Minibinder design review: the 4'-phosphopantetheinyl transferase Sfp from Blautia

A phenylalanine on a target loop is the most distinctive residue of this site, with side chains from the binder's first and third helices gathered around it. The target is the 4'-phosphopantetheinyl transferase Sfp from Blautia, and the binder is a 92-residue minibinder. All interfaces here are computer models, and every effect on binding is predicted from them, not measured.

Target sequence: MKAAVYITEIPEKYERKNMEHLTGEKLLETALFKEYGKTLAFEPRAKGEHGKPFFTLQPKIHYNISHSGKYVVCVMADREVGIDIQEHREAKYERILDRLVPAEMVPKILESENMVKEFYDQWVLREAYIKWTGEGFSRELKTIPMDRGGYAFLDIDQDYSCAVWAGETPEIIVKQVEVSLEF

Starting binder sequence: VDLEEVDWPNLSVMQLIMLKVEAADDPNFDPDADADDDDEEDESDTSLEAVMREIRRAVRKYKANPNYSDAAFQKGLRRIHRAMQRYAAAQQ

Here is the predicted structure of the unmutated complex.
Amino acid sequence: MKAAVYITEIPEKYERKNMEHLTGEKLLETALFKEYGKTLAFEPRAKGEHGKPFFTLQPKIHYNISHSGKYVVCVMADREVGIDIQEHREAKYERILDRLVPAEMVPKILESENMVKEFYDQWVLREAYIKWTGEGFSRELKTIPMDRGGYAFLDIDQDYSCAVWAGETPEIIVKQVEVSLEF
Amino acid sequence: VDLEEVDWPNLSVMQLIMLKVEAADDPNFDPDADADDDDEEDESDTSLEAVMREIRRAVRKYKANPNYSDAAFQKGLRRIHRAMQRYAAAQQ
């Protein structure tokens, strides 16, 4: 299954907290045009039961957006897809892992050579799953079946983790772009 | 924890878990500020204060027993999320 992942950085000169949303809309606009030749302003959208947006008149165009730190990512595919990106930062790793992964995985991650990356890899992987299924807060994270569908990690930045999940292992094509933000 | 800066409409499941765990250790966050209030969920309250009450309730339960069941933990997350959705809808 092919998936195009568009990546952009939020320009440093924009200190306002709402730049992530505007950047995400501009990235989606760019991705939709480059992949399908369509104009975002002419494509109506709605939200699923748990808030996942979709194009109401384009059943073969699926997308998902995530942002963290300086990055915004948008995946485009012809089937349901989820993406998540997370900047590595200090956290209560063990306390969160106790809720995130099965108990047998917790010591393996805490003792790993790159514990922080392993922690955030599990974070983004499970977020991408629930975004793919559209389950939102209804899914208990430890119950996520790791053998359903397929996923891929993206190596965007060593201080970030990023994953895509879909009905089968995605073949990822990465496209770095710059987007224009107007005041 | 600065809850006024949180992008509530777009908060992910994992971001909420992290926020809940971090609030439990935040000396400037008082989870007992409304401990004498009714613990029943008020589905008609669309205020930011309703979100704050649900977070404080969840943090109190977590501090009292950090190892309580995953099902109960998830139920608390859904309760906070419903309050977040009511608040976000009222801002539109």

In the starting model, binder L16, R78 and H81 lie against that phenylalanine, target F137. Binder helix 1 begins at target E127, which forms hydrogen bonds with binder S12 and the backbone of V13 and M14, and it runs past target W123 and I96 toward K92 and R95. The loop before binder helix 3 and the start of that helix meet target R99. Each design below is made from the parent sequence, meaning the best one up to that point, and is compared with it.

Design 1. M14Y in helix 1 and D70M in helix 3 together give a poorer predicted binder. In the parent, binder M14 rests against target L100, W123 and E127, while binder D70 forms salt bridges with target R99 and K142. The variant cannot be placed reliably on the target, so its contacts are unknown. A rigid aromatic ring may fit badly where flexible methionine sits, and methionine at 70 has no charge to pair with the basic residues. Either change could be responsible, and neither is kept.

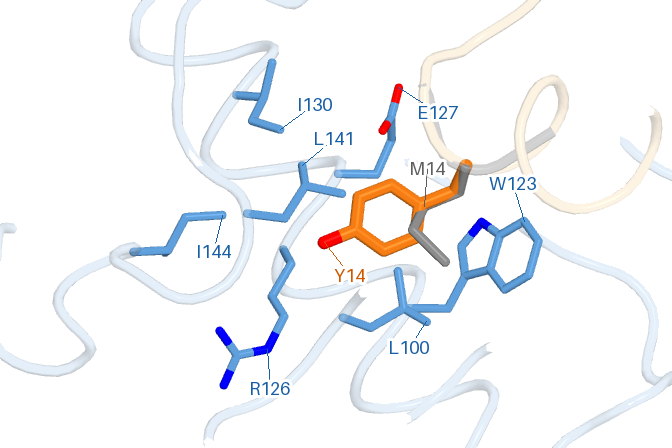
Binder change M14Y, with the old side chain in gray, the new one in orange, and target residues including L100, W123 and E127 in blue. Each close-up shows one of several predicted models, with close polar atoms joined by dashes; the text counts only contacts that most of the models share.

Design 2. With Q15L and L16I, neighbours in helix 1, the binder scores far below the parent sequence. Binder Q15 only grazes target Q86 and W123 in the parent, and binder L16 leans on target F137. Modelling yields no dependable arrangement for the new complex. Leucine removes a polar group at 15, and isoleucine moves the branch at 16 next to the backbone, which may suit both the helix and the target's ring less well. The two effects cannot be separated, and the starting sequence remains the parent.

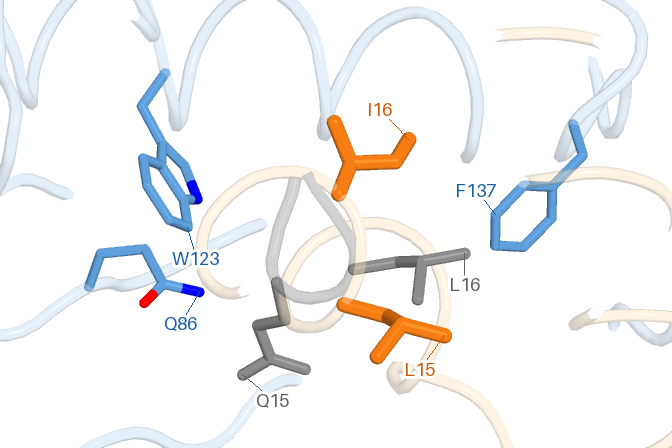
Q15L and L16I near target Q86, W123 and F137, with the variant laid onto the parent's pose.

Design 3. The pair E4N and M14A is predicted to bind far better. Binder position 4, in the opening loop, has no persistent contact with the target as either residue. Alanine at 14 gives up target L100 but still touches W123 and E127 and keeps the backbone hydrogen bond to E127. Elsewhere, binder Q15 settles against target W123 and binder I17 against target R99, although binder D70 also comes near the similarly charged target E140. A smaller residue at 14 plausibly lets helix 1 seat more comfortably, but a contribution from E4N cannot be excluded. Both changes enter the parent sequence.

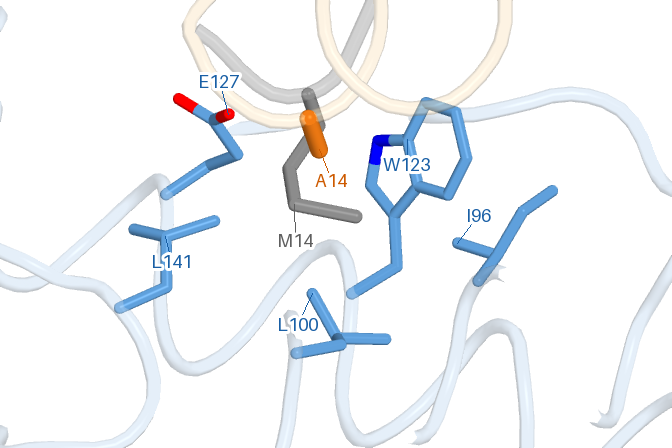
M14A among target I96, L100, W123, E127 and L141.

Design 4. V13Y, at the start of helix 1, underperforms in silico. Like valine, the tyrosine contacts target I130, F137 and L141 and hydrogen bonds to target E127 through its backbone. The difference appears in helix 3, where binder L77 loses the contact it has with target F137 in the parent. The larger ring may crowd this shared hydrophobic patch, displacing a neighbour without finding a new partner of its own. Valine stays.

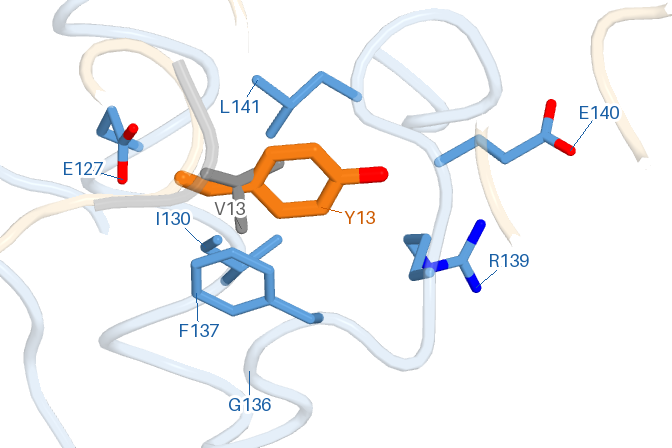
V13Y with nearby target residues, including E127, I130, F137 and L141.

Design 5. F73D in helix 3 scores about level with the parent sequence. The phenylalanine lies against target R99, and the aspartate keeps that contact while adding a salt bridge. At the same time, binder K20 ends up close to target R99, putting like charges together. That repulsion, or the cost of stripping water from a carboxylate, may cancel the value of the new ion pair. The change is not carried forward.

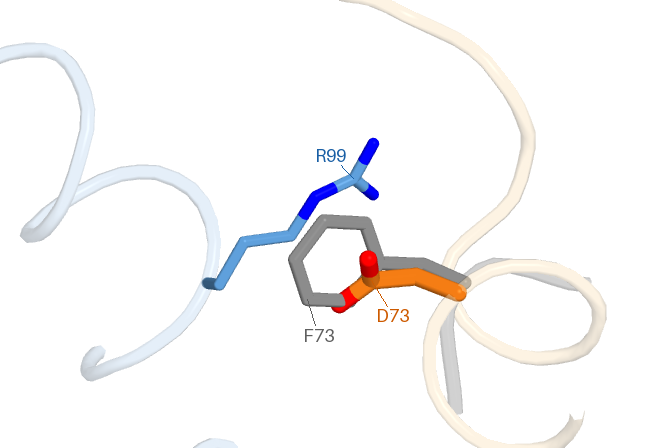
F73D beside target R99.

Design 6. Y68I, in the loop before helix 3, makes a better predicted binder. Both residues hydrogen bond to target R99 through the backbone, and the only difference in contacts is that binder D25 loses its salt bridge with target K92. The contacts therefore do not explain the gain, which might come from how the side chain shapes the loop. I68 joins N4 and A14 in the parent sequence.

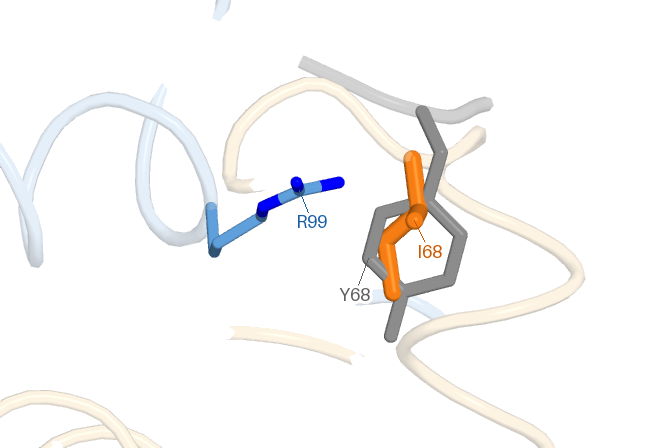
Y68I and target R99.

Design 7. At the same position, I68W is predicted to bind far worse. The backbone hydrogen bond to target R99 persists, and the model even adds contacts between binder S12 and target E127 and between binder M18 and target Y120. None of this accounts for the drop. Since isoleucine scores above both tyrosine and tryptophan, one reasonable inference is that this loop accommodates a compact aliphatic side chain more easily than a large aromatic one. The parent keeps I68.

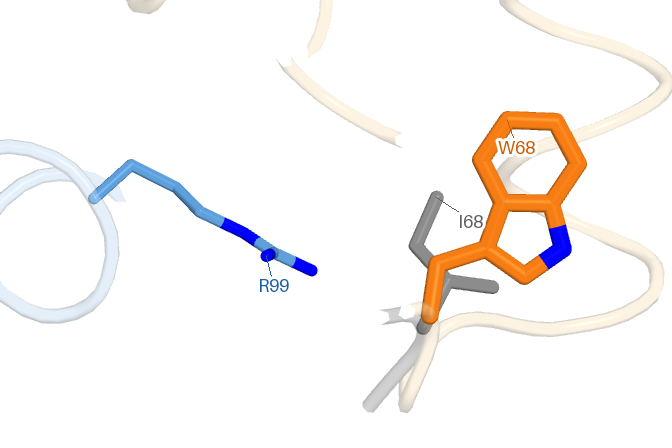
I68W shown with target R99.

Design 8. Combining E22S and D25Y in helix 1 produces a much poorer predicted binder. In the current parent, both acidic residues lie against target K92, and binder E22 also hydrogen bonds to its backbone. No trustworthy placement emerges for the variant. The changes remove negative charge facing a basic stretch of the target, which includes R89, K92 and R95, while shortening one side chain and enlarging the other. Charge or shape at either position could underlie the loss, and both changes are dropped.

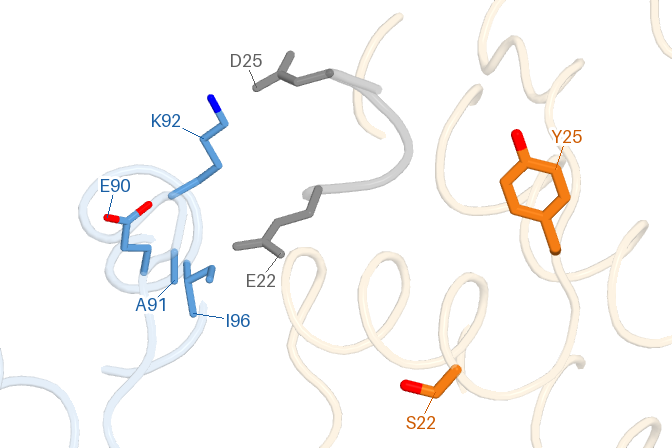
E22S and D25Y overlaid on the parent's pose, with target E90, A91, K92 and I96.

Design 9. V13R with L77R falls far below the parent sequence in silico. Binder V13 normally sits among target I130, F137 and L141, and binder L77 reaches target F137 from helix 3. With the arginines in place, the model does not settle on a credible complex. Long, positively charged side chains probably suit this nonpolar patch poorly and may repel each other, though the design does not show which change costs more. The parent is unchanged.

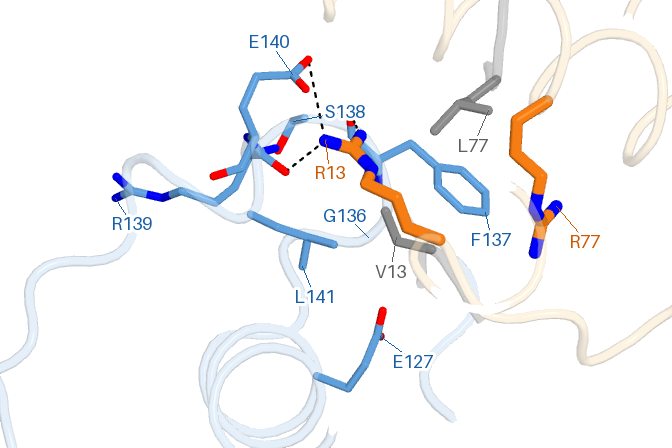
V13R and L77R with target E127 and the stretch from G136 to L141.

Design 10. E22F alone underperforms by a wide margin in silico. The binder's glutamate touches target K92 and hydrogen bonds to its backbone, whereas the phenylalanine makes no lasting contact with the target. A phenyl ring cannot replace a carboxylate as the partner for a backbone amide. This suggests that position 22 needs both reach and a polar tip, a reading also consistent with the short serine in design 8. E22 is retained.

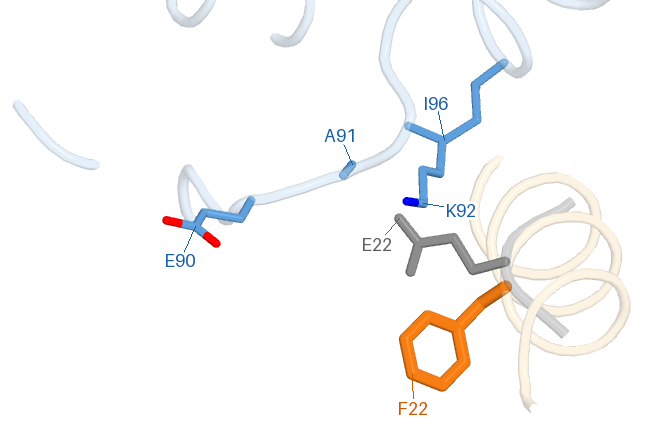
E22F near target E90, A91, K92 and I96.

Design 11. Predicted binding is far worse with A14E. Binder A14 sits against target W123 and E127, with its backbone bonded to the latter, and the position of the glutamate variant is too uncertain to read contacts from. A likely explanation is that the change forces a larger, charged side chain into a mostly hydrophobic recess, next to the negative charge of target E127. Alanine remains in the parent sequence.

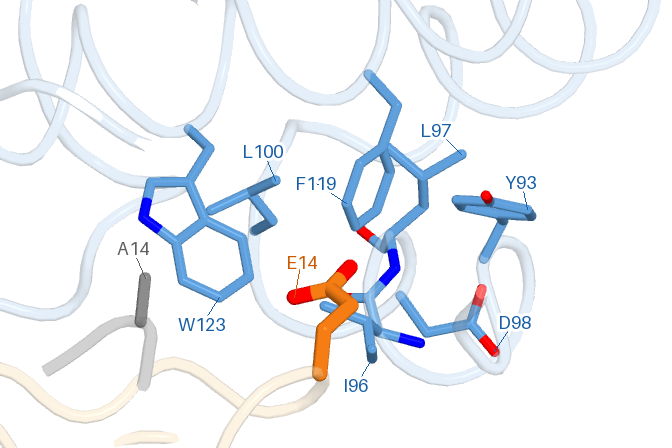
A14E laid onto the parent's pose, with target residues including I96, L100, F119 and W123.

Design 12. The design carrying I17V in helix 1 and D70N in helix 3 scores far below its parent. Binder I17 spans target I96 and R99, but the shorter valine reaches only R99. Asparagine at 70 still touches target K142 and hydrogen bonds to target R99, yet the aspartate's salt bridges to both are gone. Relieving the like-charge approach to target E140 evidently does not make up for the losses. Each change looks conservative and each removes an interaction, so neither can be singled out, and neither is kept.

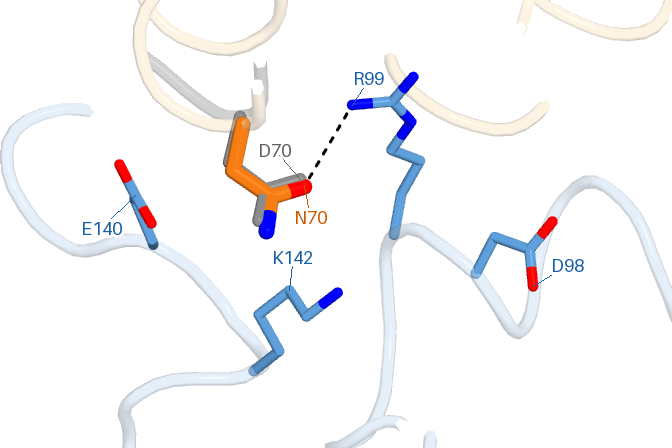
D70N with target D98, R99, E140 and K142.

Design 13. A14V is a poorer predicted binder than the parent sequence. Valine preserves alanine's contacts and also reaches target L100, as the original methionine does. Farther along the helix, binder I17 loses target I96, and binder E22 loses both its packing and its hydrogen bond with target K92, although binder D25 regains its salt bridge there. Extra bulk at 14 seems to shift the helix, gaining a local contact at the expense of more distant ones. That interpretation fits the results with methionine, tyrosine and glutamate too, and A14 stays.

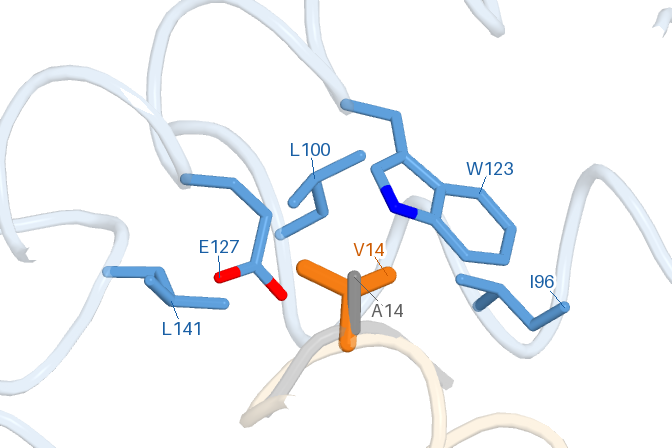
A14V surrounded by target I96, L100, W123, E127 and L141.

Design 14. K20I in helix 1 outperforms the parent sequence in silico. Neither lysine nor isoleucine holds a consistent contact with the target, so the effect appears indirect. Binder Q15 gains a hydrogen bond to target Q86, and binder D25 forms its salt bridge with target K92. Removing a positive charge near a basic surface may help, given the approach of binder K20 to target R99 in design 5, or isoleucine may steady the binder's own packing. The change is carried forward.

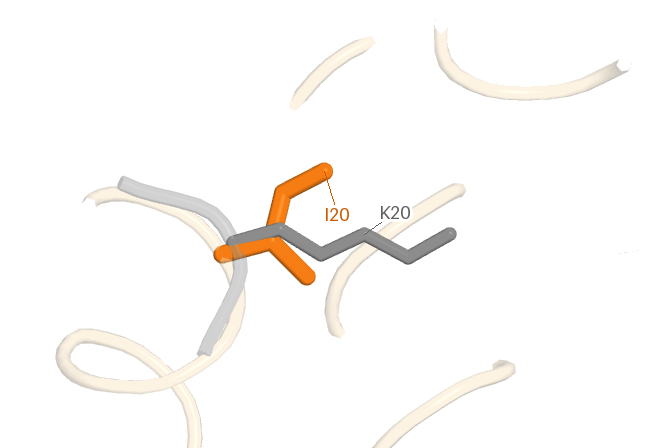
K20I on the binder, with no target residue close enough to be drawn.

Design 15. R78Q in helix 3 leaves predicted binding about the same. Glutamine lies against target F137 just as arginine does. The contact probably depends on the side-chain carbons that both residues offer, with little need for a positive charge. The parent sequence keeps R78.

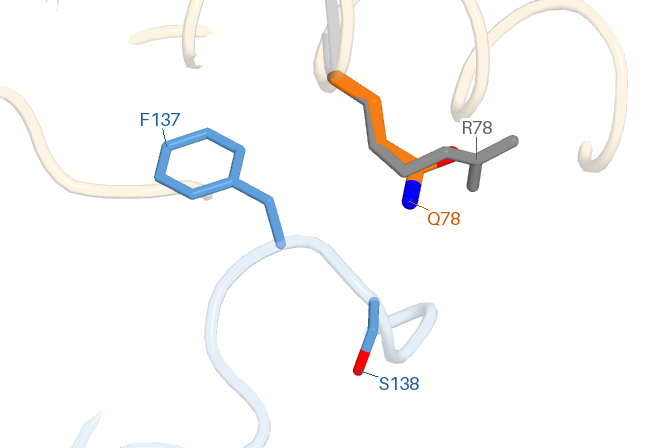
R78Q next to target F137 and S138.

The best sequence overall is that of design 14, which carries E4N, M14A, K20I and Y68I. It is predicted to bind far better than the starting binder, and its interface is modelled with confidence.

Final binder sequence: VDLNEVDWPNLSVAQLIMLIVEAADDPNFDPDADADDDDEEDESDTSLEAVMREIRRAVRKYKANPNISDAAFQKGLRRIHRAMQRYAAAQQ

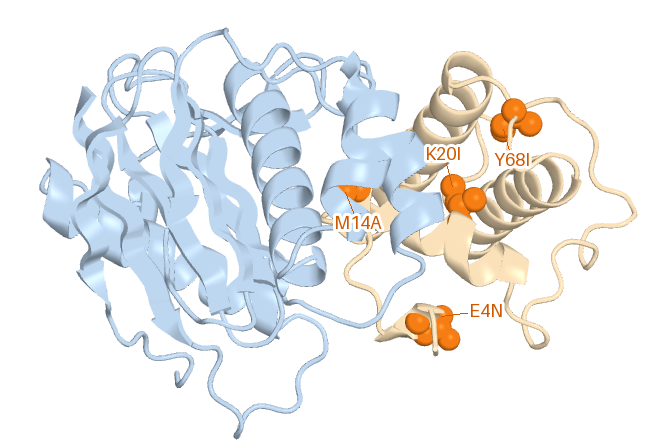
The whole final complex, with the target in pale blue, the binder in pale orange, and the side chains that differ from the start as orange spheres.

The predictions favor a binder whose first helix starts snugly against target E127, held by hydrogen bonds from binder S12 and the backbone at 13 and 14. Position 13 does best with a compact hydrophobic residue facing target I130, F137 and L141, and position 14 with alanine, the smallest residue tried. In the final model, binder I17, M18 and V21 cover target I96, while binder L16, L77, R78 and H81 surround target F137. Binder Q15 lies between target Q86 and W123. Support for keeping Q15, L16, I17 and L77 comes from paired changes only, and M18, V21 and H81 are untested.

Against the target's basic residues, the predictions favor keeping the binder's acids: E22 by target R89 and the K92 backbone and, on less direct evidence, D70 between target R99 and K142. An added salt bridge is no guarantee of a predicted gain, since the one from binder D25 comes and goes without tracking the outcome, and the one from F73D brings no net benefit. Isoleucine is favored at binder positions 20 and 68, apparently for indirect reasons, while 73 and 78 tolerate the alternatives tried. The changes to avoid in the binder are added bulk or charge at 13 and 14, aromatic rings at 22 and 68 and, more tentatively, charge at 77, a shorter side chain at 17 or loss of the acid at 70.